Designing a minibinder against a Microbacterium helix-turn-helix protein

How can a small protein grip a surface that is partly oily and partly charged? The site on this helix-turn-helix domain-containing protein from Microbacterium is mostly helical, and it mixes aromatic and aliphatic side chains with acids and arginines. A binder must cover the nonpolar parts without leaving buried polar groups short of partners.

Target sequence: MARRALRRDRKLQELGELLRTWRKIHRLPMSVVAERAGITRDTLRAIETDPASVRFENVFAVLEVLGIDQYLMGALDPATTDRGRAMLERGLPERVRL

Starting binder, 86 residues: GDEEIAREIDKIMNELIALVESPNLRRHLEKLRDNIREDIEEYFASGGDPLIAMSIIAMVENFLKVATLFLIDGAKKRARERGEPR

Folding the sequences together gives this model.
């Protein structure tokens, strides 16, 4: 349990660092990204350092401002995996029962 | 121009969709295409916003990846049905 929580914390820190890196790639100051995302600069700082402390809606708004939200959607597309393609081809149930 | 590129993207997507035999997999590509078309409309409505262009590129990249994987799966299936090597 503690080991799994530490692993998640590292992944979330990596996400925040990636968002900061993308902001710098676009050469956008924090104030501009925060304004376009409809959040405060303090909230953006929190997203870049501790995104788990912020509403996901605000994290997603930052992804949109940075132009990388669709990379997330593409990475999550089940058609990118063998299992996902097999299940999509067969058809998904309306309800999953045990 | 941008309009010609958009038309070419749409043409390529429809050509790839037509090659996919499974109705459910084809429907998946059609959903991706419809989302790409929506962002293309927003791109022109915005006067060519480069962040929307980046979004379109990301979606087209996923479309091409997924379409390729669907076609590879289909080719493997046909080869097994004929006894052909992969």
């Amino acid at each position: 349990m503690a080991r799994r929580a530490l692993r998640r914390d590292r992944k979330l820190q990596e996400l925040g660092e990636l968002l900061r890196t993308w902001r710098k790639i676009h050469r956008l100051p924090m104030s501009v990204v925060a304004e376009r995302a409809g959040i405060t600069r303090d909230t953006l700082r929190a997203i870049e350092t501790d995104p788990a402390s912020v509403r996901f809606e605000n994290v997603f708004a930052v992804l949109e401002v940075l132009g990388i939200d669709q990379y997330l959607m593409g990475a999550l597309d089940p058609a990118t995996t063998d299992r996902g393609r097999a299940m999509l081809e067969r058809g998904l149930p309306e309800r999953v029962r045990l | 121009g941008d309009e010609e590129i958009a038309r070419e993207i749409d043409k390529i997507m429809n050509e790839l969709i037509a090659l996919v035999e499974s109705p459910n997999l084809r429907r998946h590509l059609e959903k991706l295409r419809d989302n790409i078309r929506e962002d293309i409309e927003e791109y022109f409505a915005s006067g060519g916003d480069p962040l929307i262009a980046m979004s379109i590129i990301a979606m087209v990249e996923n479309f091409l990846k997924v379409a390729t994987l669907f076609l590879i799966d289909g080719a493997k299936k046909r080869a097994r049905e004929r006894g052909e090597p992969r």

All structures and outcomes here come from prediction, not from measured affinities. The starting binder has no reliably modelled position on the target. Each design makes one mutation in the current lead and is compared with it.

1. Q: What does reversing a charge in binder helix 2, with D39K, do? A: It is predicted to improve binding greatly, and becomes the current lead. With Asp39 the binder had no dependable placement, whereas Lys39 just grazes target Gln70. So light a contact cannot explain the gain, though removing an acid near the target's acidic Asp69 may contribute.

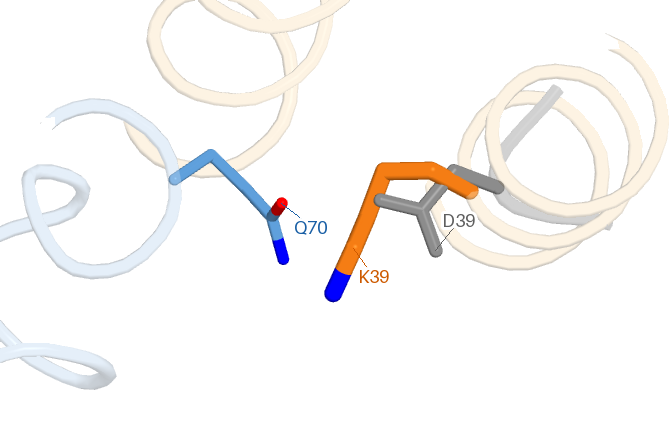
D39K beside target Gln70, with the old side chain gray, the new one orange and target residues blue. Only one of the repeated predictions is pictured each time, with dashes for its possible hydrogen bonds; the text goes by what most predictions agree on, which may be fewer bonds.

2. Q: How does L69D, in binder helix 3, fare? A: It is expected to hurt. Leu69 rested against target Thr80 and Arg85. The aspartate keeps touching Arg85 and forms a salt bridge with it, but loses Thr80, as does binder Lys65. The ion pair apparently cannot repay the lost nonpolar cover.

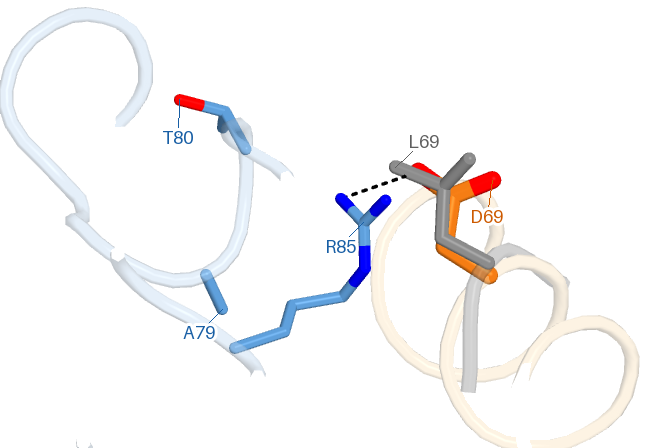
L69D with target Ala79, Thr80 and Arg85.

3. Q: What about M54E, earlier in the same helix? A: This mutation is predicted to impair binding. Met54 lay against target Trp22, His26 and Ile68, while glutamate offers only a hydrogen bond to His26. A carboxylate is costly to strip of water, which probably makes it a poor fit for this largely hydrophobic patch.

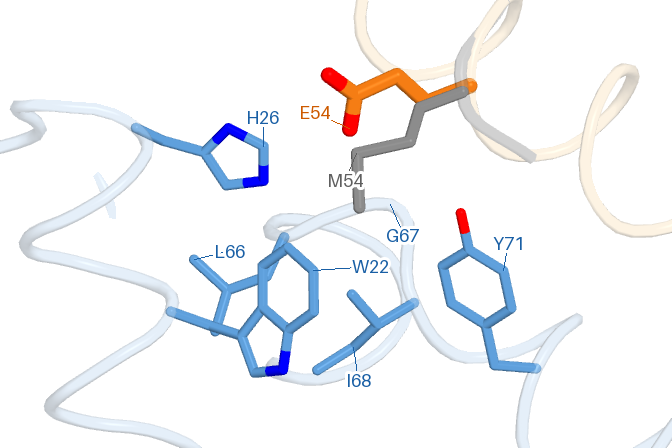
M54E with target Trp22, His26, Ile68 and Tyr71.

4. Q: What happens with M59H in helix 3? A: Binding is expected to suffer. Histidine preserves methionine's packing on target Gln70 and adds a hydrogen bond to it, but binder Asn62 comes away from target Gly74. The rigid ring may be awkward to accommodate, shifting its neighbours.

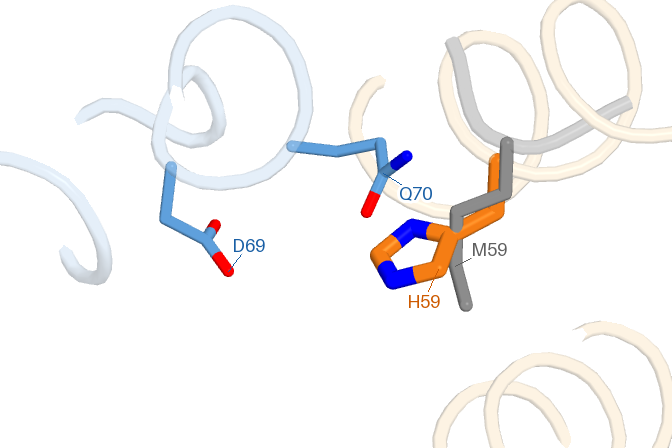
M59H with target Asp69 and Gln70.

5. Q: And D73N, which turns an acid in helix 3 into an amide? A: The change is predicted to impair binding. Binder Asp73 packed against target Arg85 and formed a salt bridge with it; asparagine instead hydrogen-bonds to target Glu89. Since the side chains are nearly the same shape, the negative charge is probably what matters.

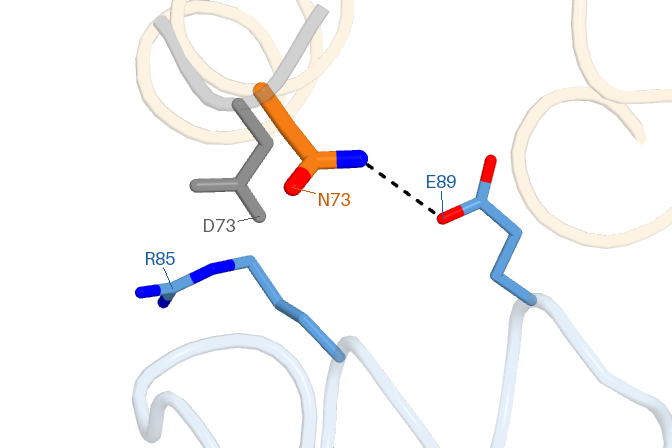
D73N with target Arg85 and Glu89.

6. Q: How does N62L, midway along helix 3, compare? A: It is expected to hurt binding. Asn62 sat against target Gly74 and hydrogen-bonded to Asp77. Leucine touches both but cannot make that bond, likely leaving the acid less well satisfied. Binder Ala58 also loses target Gln70, and binder Leu69 loses Thr80.

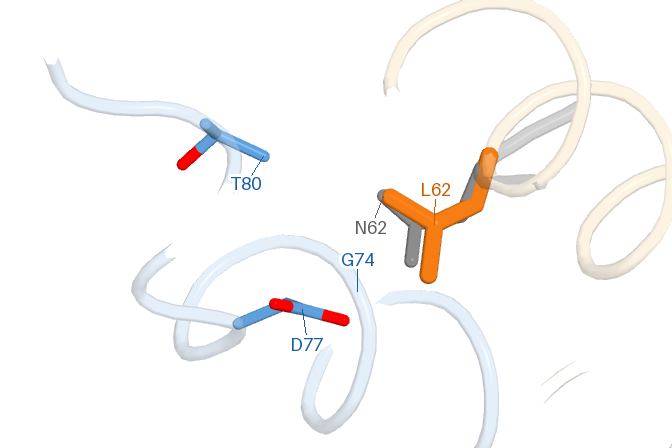
N62L with target Gly74, Asp77 and Thr80.

7. Q: What follows from F70I in binder helix 3? A: It is predicted to improve binding, and joins D39K in the current lead. Phe70 packed against target Ala79 and Arg85, yet isoleucine only brushes Arg85, and binder Asp73 now lies near the like-charged target Asp82. These contacts do not explain the gain; perhaps the smaller side chain lets the helix settle better.

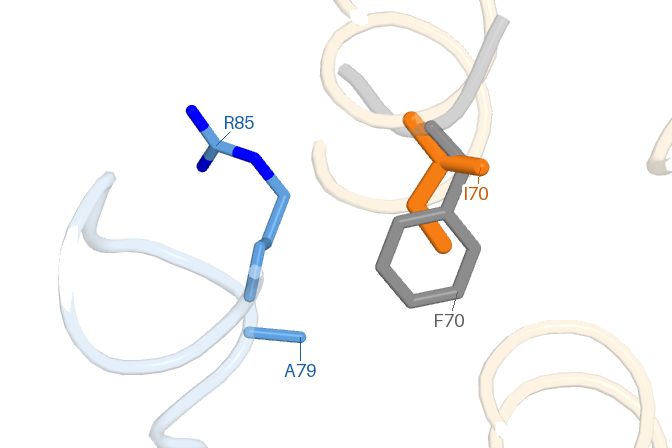
F70I with target Ala79 and Arg85.

8. Q: What is the effect of K65P, within helix 3? A: Proline is expected to hurt. Lys65 leaned on target Thr80, whereas Pro65 makes no lasting contact. Binder Leu69 also loses Thr80, although Ile70 gains packing on target Arg85. Proline lacks the backbone NH that a helix relies on, so it may distort this stretch.

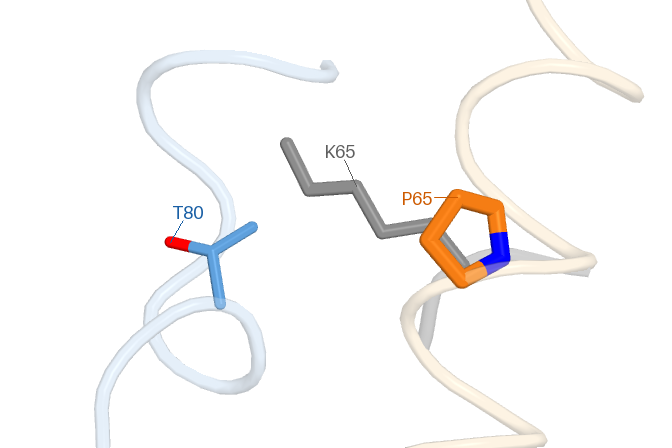
K65P with target Thr80.

9. Q: Where does E61M, also in helix 3, leave the binder? A: It is predicted to impair binding. Glu61 only skimmed target Tyr71, and methionine finds no consistent partner. The contacts say little about why, but a mostly exposed position may simply suit a charged side chain better.

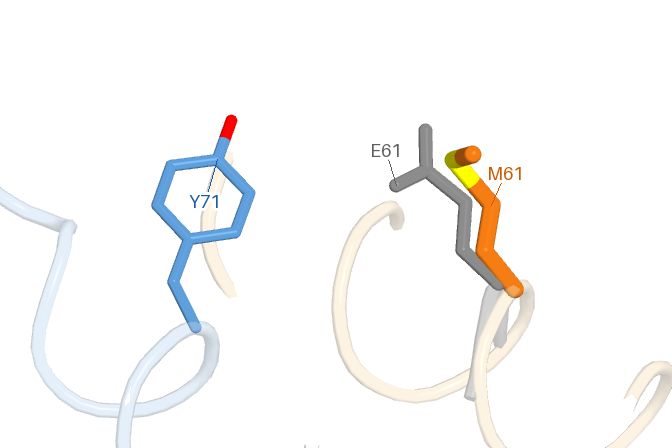
E61M with target Tyr71.

10. Q: What does M59A do at binder position 59? A: It is expected to help, and is carried into the current lead. Alanine still packs on target Gln70, and new contacts appear elsewhere. Binder Asn35 hydrogen-bonds to Gln70, Lys39 forms a salt bridge with target Asp69, and binder Leu51 meets target Leu66. Removing bulk seems to let the surfaces close together, which also fits the result with histidine.

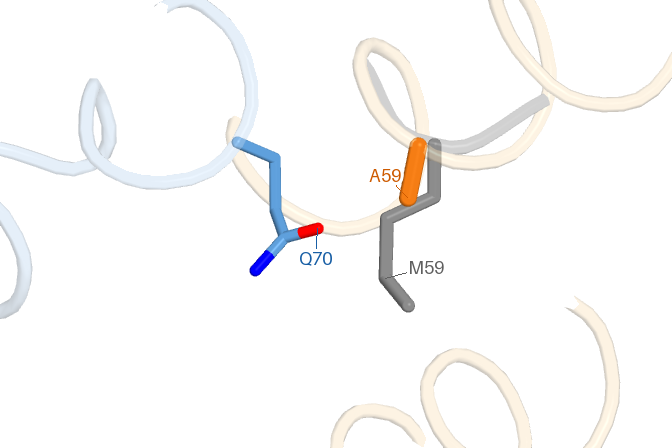
M59A with target Gln70.

11. Q: How does binder position 69 respond to L69M? A: Predicted binding is essentially unchanged, so leucine stays. Methionine covers target Thr80 and Arg85 just as leucine does. Taken with the aspartate result, this suggests that nonpolar bulk matters here more than exact shape.

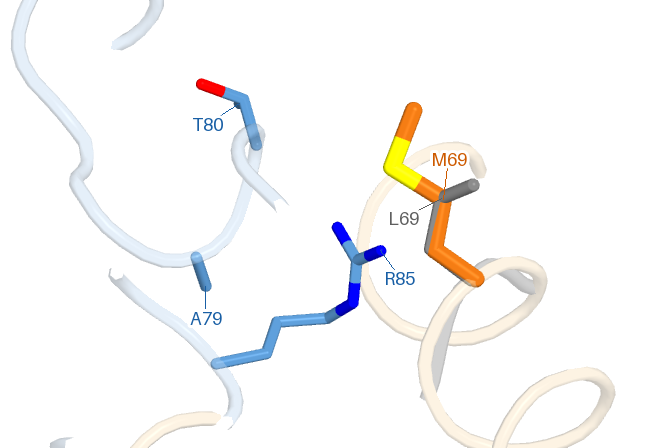
L69M with target Ala79, Thr80 and Arg85.

12. Q: What comes of M54T? A: Threonine is predicted to impair binding. In the current lead, Met54 nestles against target Trp22, His26 and Tyr71; Thr54 makes only glancing contact with Gly67 and Tyr71. With glutamate too short of nonpolar surface and threonine lacking reach, this aromatic cluster appears to want a long hydrophobic side chain.

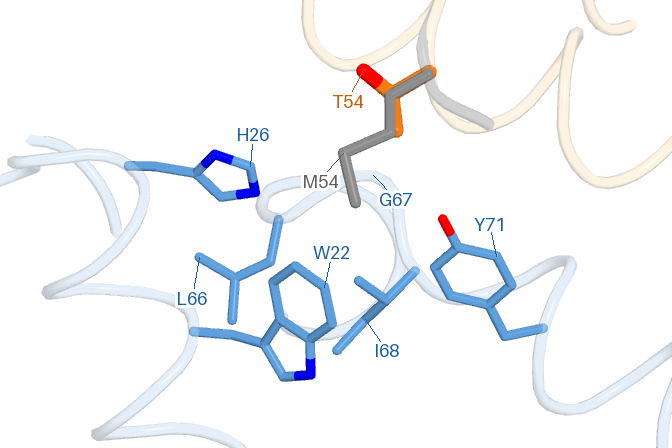
M54T with target Trp22, His26, Gly67 and Tyr71.

13. Q: And L51V, toward the start of helix 3? A: The mutation is expected to hurt. Leu51 spans target His26 and Leu66, while valine holds only Leu66. Both side chains are hydrophobic, so the difference is probably one of length.

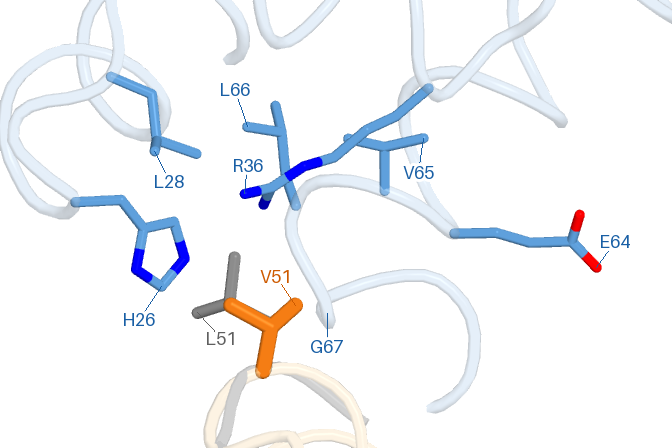
L51V with target His26, Leu66 and their neighbours.

14. Q: Back in helix 2, what does K39T do? A: It is predicted to impair binding severely. The salt bridge from Lys39 to target Asp69 disappears, and threonine scarcely reaches Gln70. Binder Leu51 also slips off target Leu66, suggesting that the lysine helps seat more than its own corner of the interface.

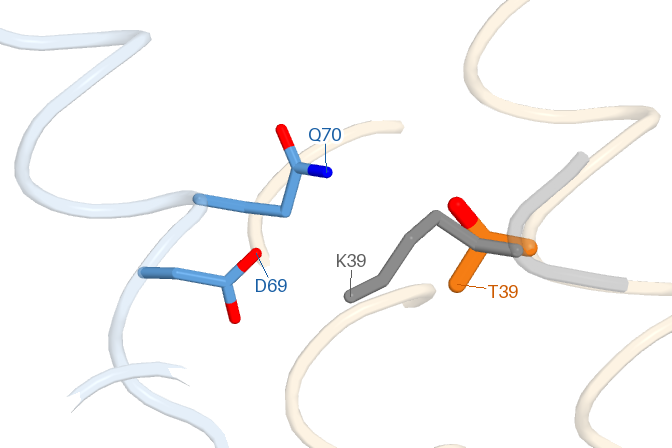
K39T with target Asp69 and Gln70.

15. Q: How does V66Y, in binder helix 3, turn out? A: It is expected to hurt. Val66 packed on target Ala79; tyrosine adds Asp77 and Thr80 and hydrogen-bonds to the Gly74 backbone, while binder Asn62 gains a bond to the Gln70 backbone. However, binder His28 loses Ala79, and binder Asn35 and Ala58 lose Gln70. The large ring probably wins its own contacts by displacing others.

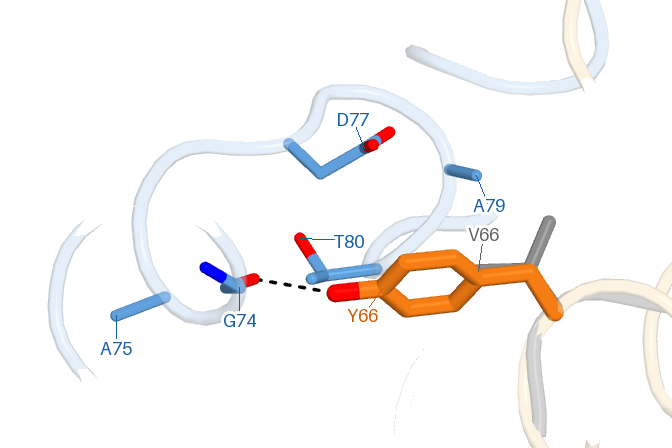
V66Y with target Gly74, Asp77, Ala79 and Thr80.

16. Q: What about A59I? A: Isoleucine is predicted to impair binding. It touches target Gln70 as alanine did, but binder Lys39 loses its salt bridge to Asp69, and binder Ser55 leaves target Gly67. Like methionine and histidine, it seems too bulky for a spot where the proteins approach closely.

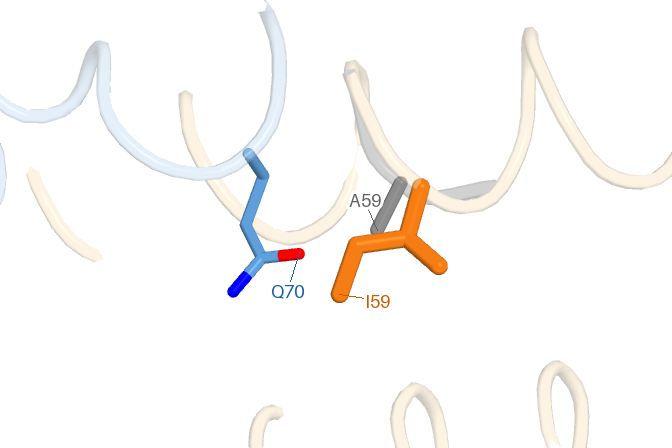
A59I with target Gln70.

17. Q: What does the mutation K39N bring? A: It is expected to hurt binding. Asparagine gives up the salt bridge with target Asp69 and only grazes Gln70, while binder Met54 loses target Tyr71. Aspartate, threonine and asparagine all lack lysine's reach and positive charge, so either property, or both, may be responsible.

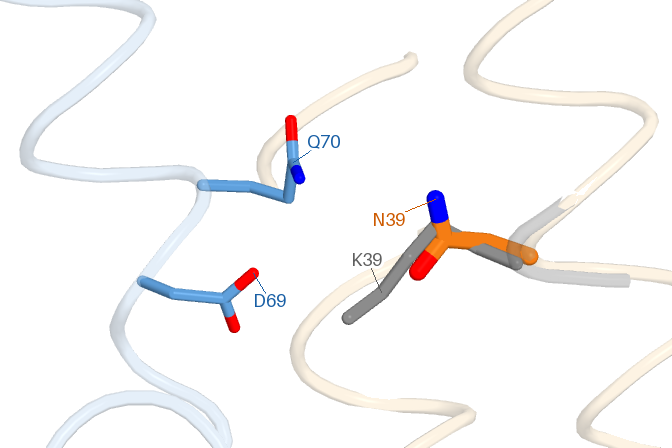
K39N with target Asp69 and Gln70.

18. Q: How does K65R, in helix 3, compare? A: It is predicted to make no real difference, and lysine is retained. Arginine touches target Thr80 more lightly than lysine, while binder Asp73 gains packing on target Arg85. Either long, helix-compatible side chain seems acceptable here, unlike proline.

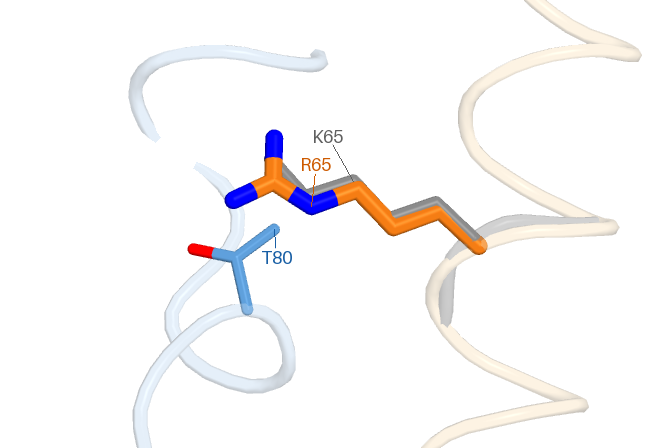
K65R with target Thr80.

The best design overall carries D39K+M59A+F70I. It is predicted to bind far better than the start, with a confidently modelled interface.

Final binder: GDEEIAREIDKIMNELIALVESPNLRRHLEKLRDNIREKIEEYFASGGDPLIAMSIIAAVENFLKVATLILIDGAKKRARERGEPR

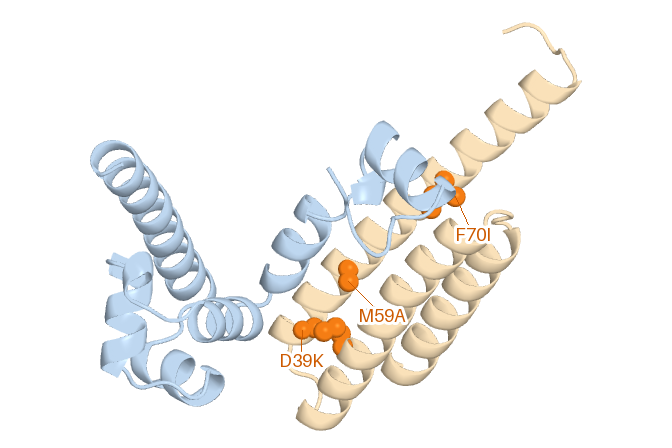
The final complex, with the target pale blue, the binder pale orange and the side chains that differ from the start as orange spheres.

So what does this target want? The predictions favor long hydrophobic side chains at binder positions 51 and 54, against target Leu66 and the Trp22, His26 and Tyr71 cluster. They also favor leucine or methionine at 69, over target Thr80 and Arg85. Polar groups do best when matched to a partner: binder Lys39 with target Asp69, binder Asn62 with target Asp77, and binder Asp73 with target Arg85.

Modest size is favored elsewhere, with alanine at 59, valine at 66 and isoleucine rather than phenylalanine at 70. Lysine or arginine serves at 65, and glutamate is preferred to methionine at 61. Binder Ser22, Asn24, Leu25 and His28 also contact the target between Asp77 and Glu89 in the model, though none is varied here.

The predictions argue against short neutral or acidic residues at 39, acids in place of hydrophobic packing, bulk at 59 or 66, and proline at 65. A new hydrogen bond or salt bridge is not expected to help when it costs the fit around it.